Side-chain substitutions in a nanobody against an S24 family peptidase

The target was an S24 family peptidase from Litorimonas, or possibly one domain of it. Its site comprised the N-terminal strand, a neighboring hydrophobic surface and a basic loop. All structures and binding effects described here were computed, not measured in a laboratory.

Target sequence: MLSAIKVEGDSMSPTLCNGDYIVIIKPRSIRAGLIFVINHPRLGCIVKRLETIGESELWFKGDNPISTSSLKIGPVQQEMLRGRAILAITPKGIKRL

Starting nanobody sequence: EVQLQASGGGFVQPGGSLRLSCAASGYTSNLLLVGWFRQAPGKEREFVSAIMASGDGRTYYADSVKGRFTISRDNSKNTVYLQMNSLRAEDTATYYCAPIILDGANYPDDDDYYWGQGTQVTVSS

In silico complex, binder last:
């Protein structure tokens, strides 16, 4: 079976909008540009794009230019990754991420 | 838990038609969609079509199959169908149906996911 979660908020707009669903898989591939669901200790369950891979940490951003910056999200450890988003289910259809 | 089994594949000439079936058994409370996926040898598995498991039965199609494939649901038989028309050689693949579950606990890899055996569709002259 495949798992999906509901997108809440606008931090990934226009890529993902509030109320979209995303299909996620185990986060085996870690590459800049991929979209992940993160279990963040302060921010909770968030969806962000991997911007930069550091030596021991990952730096994420929202696609919305006015959203939370990578500095406010802070460093993310690989163990915090809940899943990699591969499809978006939207009112306009399903798109590959 | 829900189990989905794809069937109805076969050998067909270009321009021909096939109807695939996806029979459901078992139980889940959070089934969002039933999706069709396919994998040709040497290629990654790709999305083909999906239908909402409940509600108005909204349908979704990959661009490569729009206008040729039609997904439908028969609730009395607990079965989803994929009607494939105007088949082309590039539609040759193993076809899988899979449940898409609205829940965040466990997320299998594509390779480790419970795809079952699938059903082979071969389009050749």
């Amino acid at each position: 079976m495949l798992s999906a979660i509901k997108v809440e908020g606008d931090s990934m707009s226009p890529t993902l909008c509030n109320g979209d669903y995303i299909v996620i898989i185990k986060p085996r591939s870690i590459r800049a540009g991929l979209i992940f669901v993160i279990n963040h200790p302060r921010l909770g369950c968030i969806v962000k794009r991997l911007e930069t891979i550091g030596e021991s940490e990952l730096w994420f951003k929202g696609d919305n230019p006015i959203s939370t910056s990578s500095l406010k999200i802070g460093p993310v450890q690989q163990e915090m990754l809940r899943g990699r988003a591969i499809l978006a289910i939207t009112p306009k259809g399903i798109k590959r991420l | 838990e829900v189990q989905l089994q794809a069937s109805g594949g076969g050998f067909v000439q270009p321009g021909g038609s096939l109807r695939l079936s996806c029979a459901a058994s078992g139980y889940t409370s959070n089934l969002l969609l039933v999706g069709w996926f396919r994998q040709a040898p040497g290629k990654e598995r790709e999305f083909v079509s999906a239908i909402m498991a409940s509600g108005d039965g909204r349908t979704y199609y990959a661009d490569s199959v729009k206008g040729r494939f039609t997904i439908s649901r028969d609730n009395s038989k607990n079965t989803v169908y994929l009607q494939m028309n105007s088949l082309r050689a590039e539609d040759t693949a193993t076809y899988y149906c899979a449940p898409i579950i609205l829940d965040g606990a466990n997320y299998p890899d594509d390779d480790d996911y419970y795809w079952g055996q699938g059903t082979q569709v071969t389009v050749s002259s």

Numbering is sequential along each chain and follows no antibody scheme. Initially, the nanobody's CDR3 backbone paired with target L2 and A4, while CDR1 and framework side chains covered target Y21, L87, I89 and I94. Each design was compared with the template, the best design up to that point. All substitutions were in the nanobody.

The first design carried I101L in CDR3, where isoleucine touched target M1 and formed backbone hydrogen bonds with L2 and A4. Predicted affinity was essentially unchanged, and the template stayed. Leucine kept these contacts, suggesting that either isomer fitted.

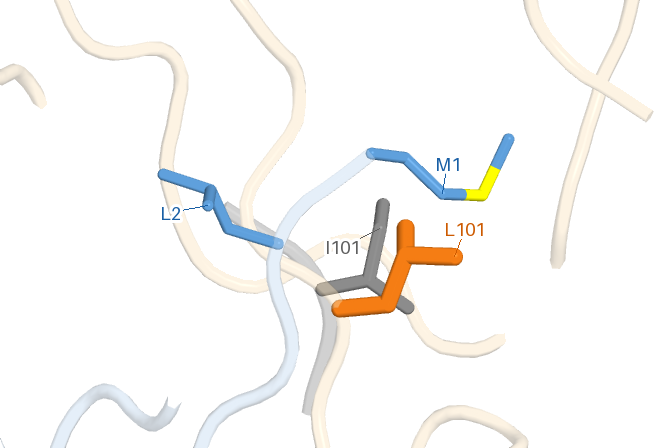
I101L near target M1 and L2, with the old side chain gray, the new one orange and target residues blue. Only one of the repeated predictions is pictured each time, with dashes for its possible hydrogen bonds; a bond that most other predictions lack is treated as absent in the text.

I101M was then combined with L102F, whose original leucine lay against target I5 and Y21. The pair was predicted to weaken binding. No reliable complex was obtained, leaving the cause unresolved.

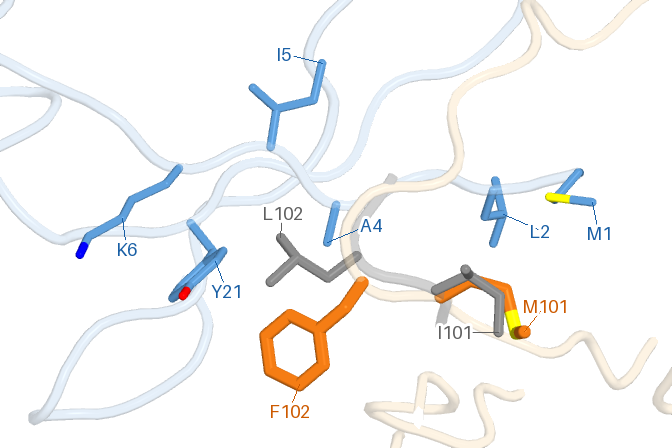
I101M and L102F near target M1, L2, I5 and Y21.

Y113N replaced a CDR3 tyrosine that had no persistent target contact. It made little difference to predicted affinity and was not retained. Asparagine also found no partner, consistent with a position then outside the interface.

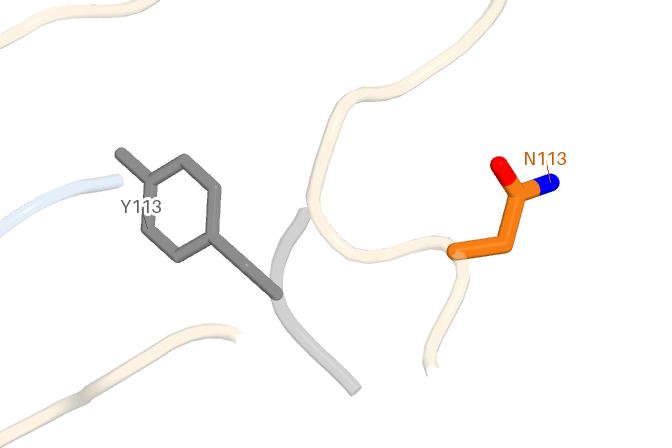
Y113N, with the old binder overlaid on the new pose and no target residue close enough to draw.

D109P removed a CDR3 aspartate that touched target K26 and formed a salt bridge with R28. Predicted affinity rose, and this design became the template. Proline made no steady contact, but nanobody D110 now paired with R28. Proline restricts the backbone and may have favored a useful loop shape.

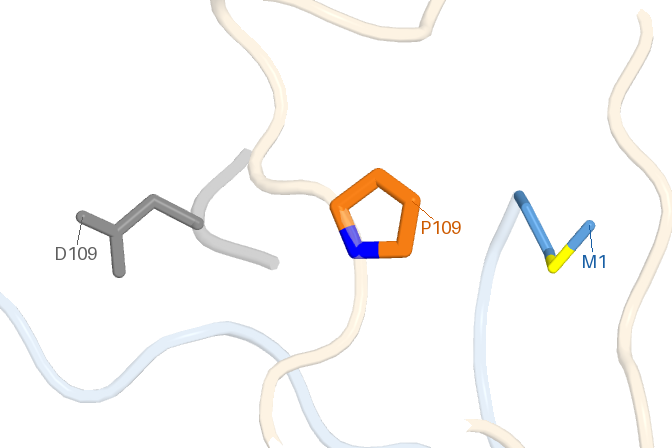
D109P near target M1, with the old binder overlaid on the new pose.

The next design paired I100L, at a CDR3 residue resting on target L2 and V23, with D110E, at the new partner of R28. Predicted affinity fell sharply. Although both substitutions were conservative, the complex could not be modelled with confidence, and neither could be singled out.

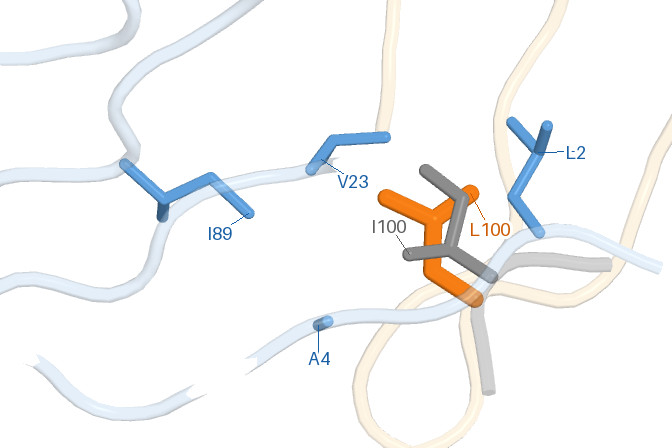
I100L near target L2, A4, V23 and I89.

L102M and D110G altered a leucine then touching target Y21 and the aspartate bridging to R28. The combination was computed to be roughly neutral and was set aside. Methionine reached A4, I5 and Y21, while glycine had no stable contact. Either the salt bridge was dispensable or added packing offset its loss.

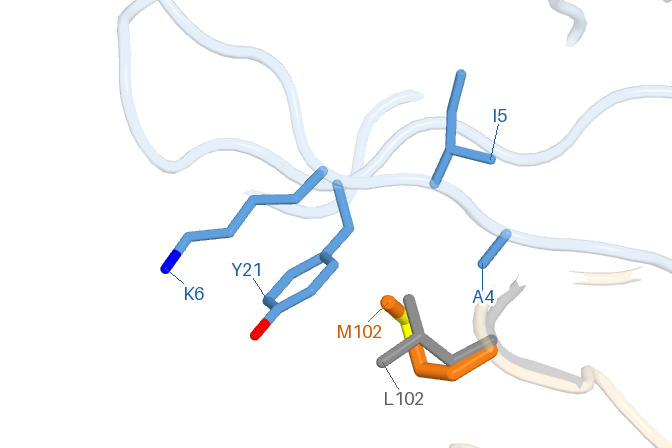
L102M near target A4, I5, K6 and Y21.

D103I changed a CDR3 residue whose backbone bonded to target A4, and D110N again removed the charge facing R28. Together they were predicted to strengthen binding, and both entered the template. Isoleucine kept the backbone bond and nestled against S3 and I5, while asparagine hydrogen-bonded to the M1 backbone. A β-branched hydrophobic residue plausibly suited the strand pairing, although its contribution was not isolated.

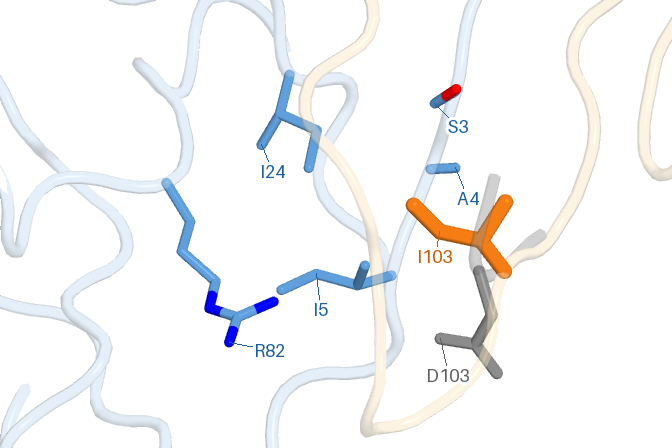
D103I near target S3, A4, I5, I24 and R82.

I101L, beside target M1, was revisited with Y113D, whose tyrosine now contacted M1 and L2. The pair was computed to be favorable and was carried forward. Leucine preserved the earlier contacts, whereas aspartate lay against I25 and K26 and hydrogen-bonded to the K26 backbone. Since I101L alone had been neutral in an earlier template, the acid beside the basic loop was the likelier cause.

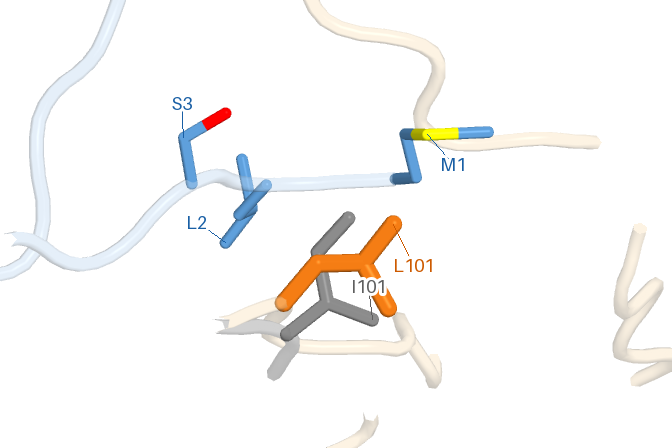
I101L near target M1, L2 and S3.

L101N introduced an amide where leucine touched target M1 and paired through its backbone with L2 and A4. A large fall in predicted affinity followed. Those contacts persisted, but nanobody N110 lost a hydrogen bond to target S3. A polar side chain was probably a poor partner for methionine.

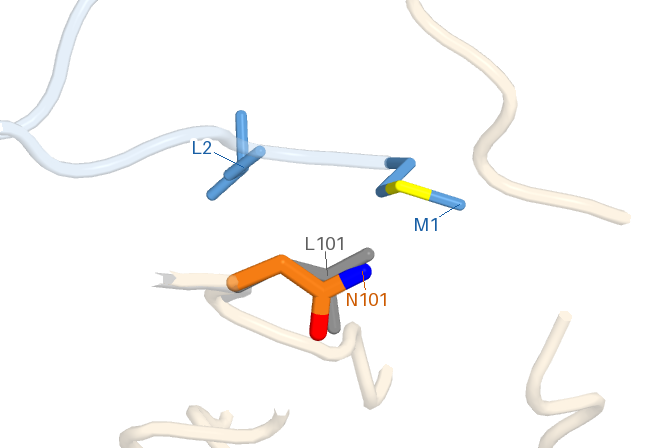
L101N near target M1 and L2.

L101W enlarged the same M1-facing residue, while D113G removed the aspartate beside target I25 and K26. This design was computed to be unfavorable. Tryptophan retained leucine's contacts, glycine made no lasting ones, and the N110 bond to S3 disappeared again. Either the bulk or the missing acid could have been responsible.

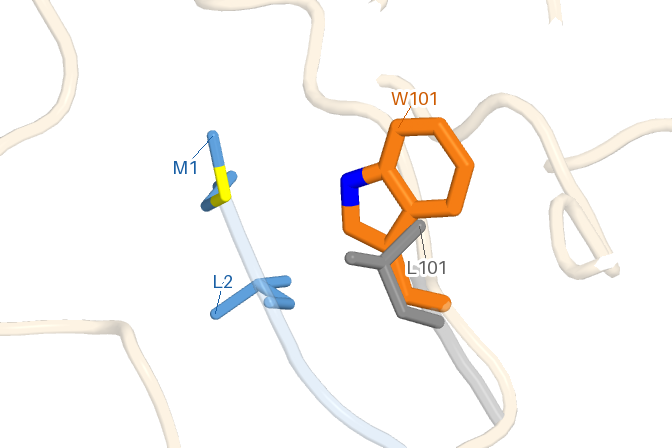
L101W near target M1 and L2.

In CDR1, L32Q replaced a leucine lying against target Y21. It was predicted to weaken binding severely. Glutamine did not hold that contact, and nanobody L102 lost touch with target I5, suggesting that leucine had supported a shared hydrophobic cluster.

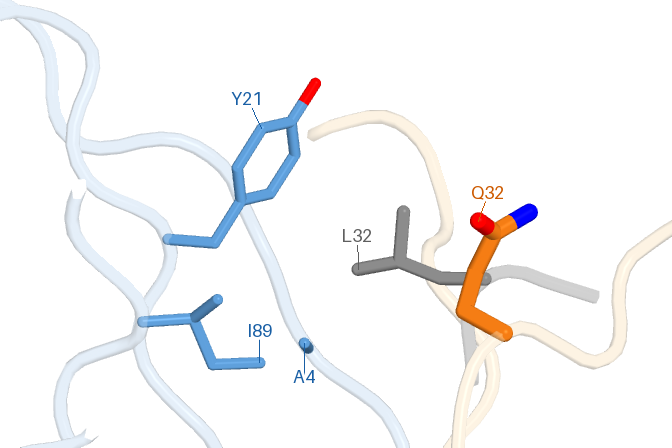
L32Q near target A4, Y21 and I89.

R58Y in CDR2 removed an arginine hydrogen-bonded to the backbone of target P91. Predicted affinity fell steeply. The nanobody adopted a different pose, with tyrosine against A4, so arginine's long reach to P91 may have helped set the orientation.

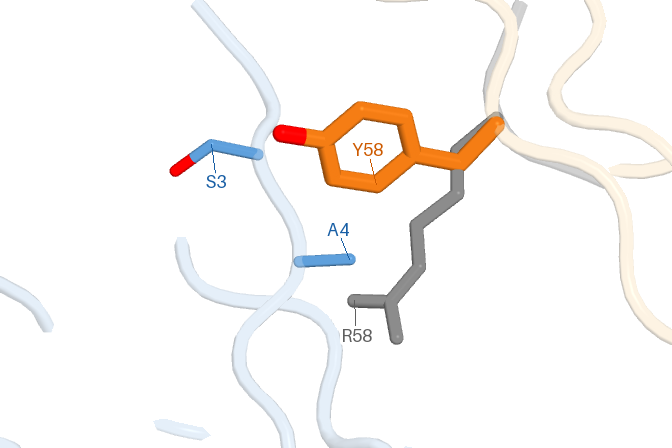
R58Y near target S3 and A4, with the old binder overlaid on the new pose.

P99D and D112Y were made together in CDR3. Proline had touched target M1 and bonded to the L2 backbone, and aspartate had formed a salt bridge with R28. The computed effect was strongly unfavorable. No dependable pose emerged, so a new charge near M1 and a lost charge near R28 both remained possible explanations.

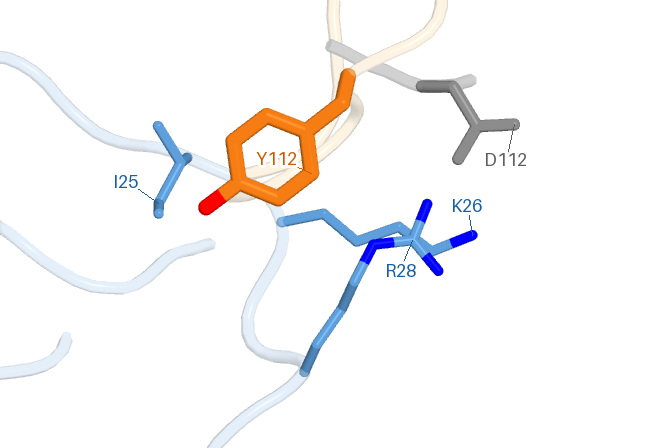
D112Y near target I25, K26 and R28, with the variant overlaid on the earlier design's pose.

L102P replaced the leucine contacting target I5 and Y21. The substitution was predicted to weaken binding greatly. Proline only grazed A4 and Y21. It probably left the hydrophobic surface uncovered and may have distorted the paired strand.

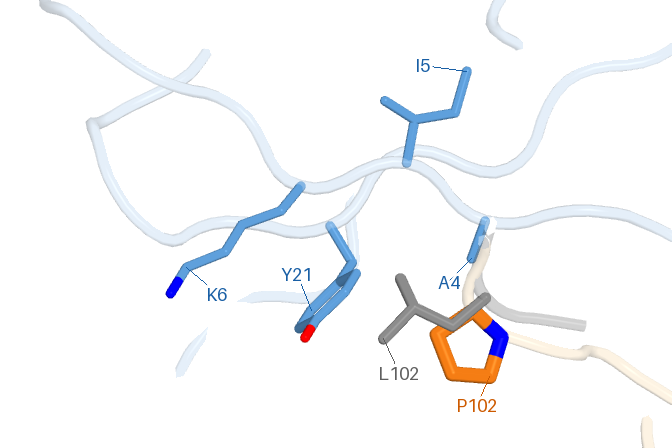
L102P near target A4, I5, K6 and Y21.

L33M changed a CDR1 leucine in contact with target I89. Predicted affinity rose, and methionine joined the template. It touched both I89 and I94, so its longer, flexible side chain apparently covered more of this nonpolar patch.

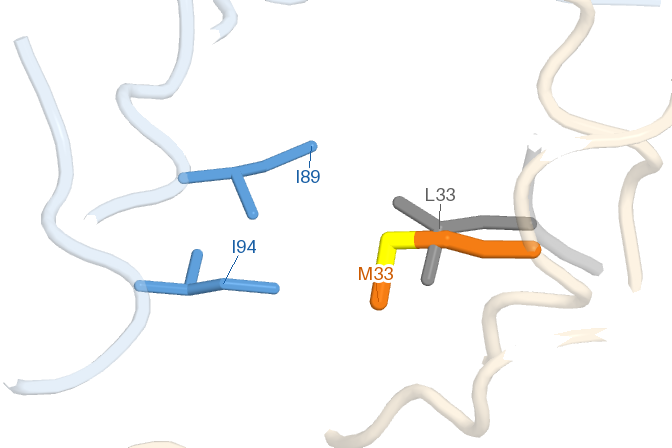
L33M near target I89 and I94.

N106T and Y107F altered adjacent CDR3 residues that only brushed target R82. Predicted affinity fell. Threonine had no steady contact, the phenylalanine backbone bonded to R82, and nanobody N110 lost its contacts with target M1 and S3. A loop rearrangement may have outweighed new contacts with I25 and K26.

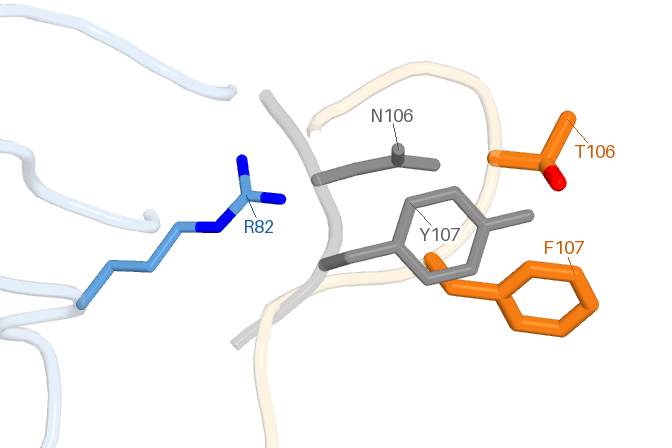
N106T and Y107F near target R82.

L32Y placed an aromatic ring where leucine met target Y21. It was computed to be unfavorable. Tyrosine reached A4, Y21 and I89, but nanobody L102 shifted from I5 to A4, and D111 lost its salt bridge with target K26. The larger ring may have displaced CDR3.

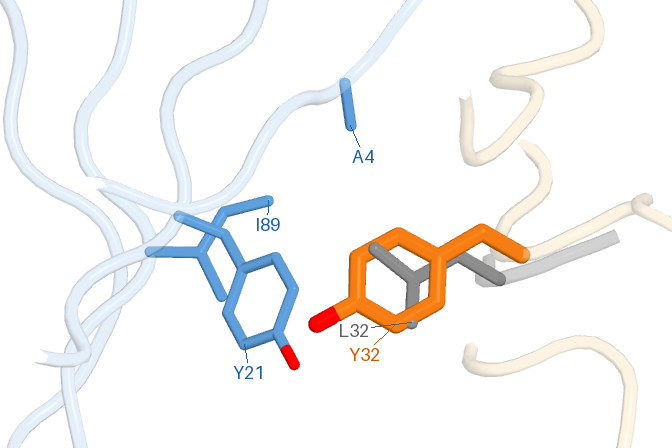
L32Y near target A4, Y21 and I89.

I100Y enlarged the residue resting on target L2 and V23, while L102V shortened the one on I5 and Y21. Predicted affinity fell substantially. Tyrosine additionally reached I89, but valine lost I5. Nanobody F37 and F47 left target L87, and the R58 bond to P91 disappeared, suggesting that the altered packing shifted the wider interface.

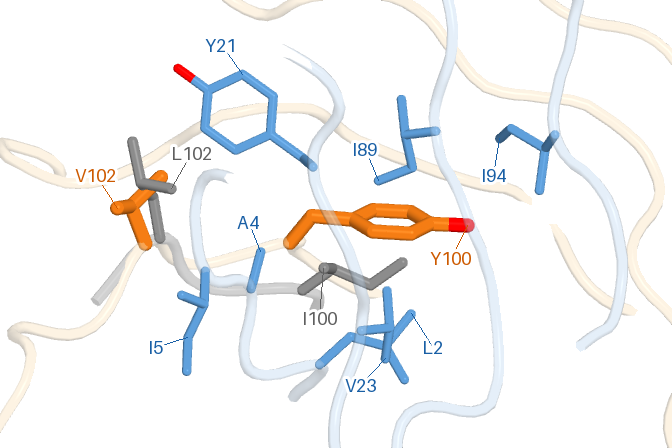
I100Y and L102V near target L2, I5, Y21, V23 and I89.

D112G and D113W removed neighboring acids. D112 had touched target I25 and bonded to the K26 backbone and R28, while D113 now formed salt bridges with K26 and R28. The pair was computed to be highly unfavorable. Glycine made only marginal contact, and tryptophan turned to L2, I86 and L87. Nanobody D111 took over R28, but apparently could not replace the lost charge pairing.

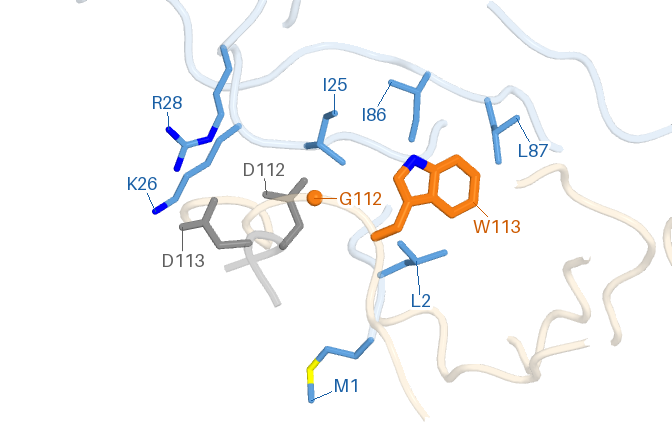
D112G and D113W near target L2, I25, K26, R28, I86 and L87.

The best design overall was the template obtained with L33M, which also carried I101L, D103I, D109P, D110N and Y113D. Its predicted affinity was far above that of the starting nanobody, and its interface was modelled with confidence.

Final nanobody sequence: EVQLQASGGGFVQPGGSLRLSCAASGYTSNLLMVGWFRQAPGKEREFVSAIMASGDGRTYYADSVKGRFTISRDNSKNTVYLQMNSLRAEDTATYYCAPILLIGANYPPNDDDYWGQGTQVTVSS

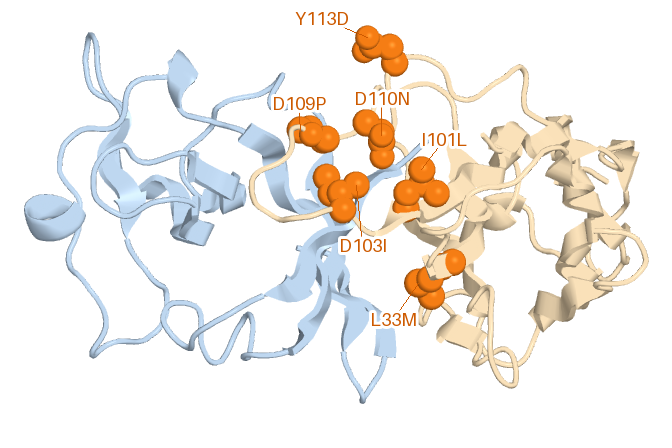
The final complex, with the target pale blue, the binder pale orange and side chains differing from the start as orange spheres.

The predictions favored a CDR3 strand paired with target L2 and A4 and carrying aliphatic side chains: nanobody I100 against L2 and V23, leucine or isoleucine at 101 against M1, L102 against I5 and Y21, and I103 against S3 and I5. In CDR1, they favored leucine at 32 against Y21 and methionine at 33 across I89 and I94. Nanobody R58 reached the P91 backbone, while framework aromatics, which were never varied, covered the surrounding hydrophobic surface.

Further along CDR3, the favored arrangement was P109, a neutral N110 beside target M1 and S3, and aspartates at 111 to 113 facing K26 and R28. The predictions argued against a polar amide at 32 or 101, tyrosine at 32 or 58, proline at 102, and removing the acids at 112 and 113 together. Aromatics at 100 to 102 appeared only in unfavorable combinations, and additional contacts were not enough when the surrounding packing was disturbed.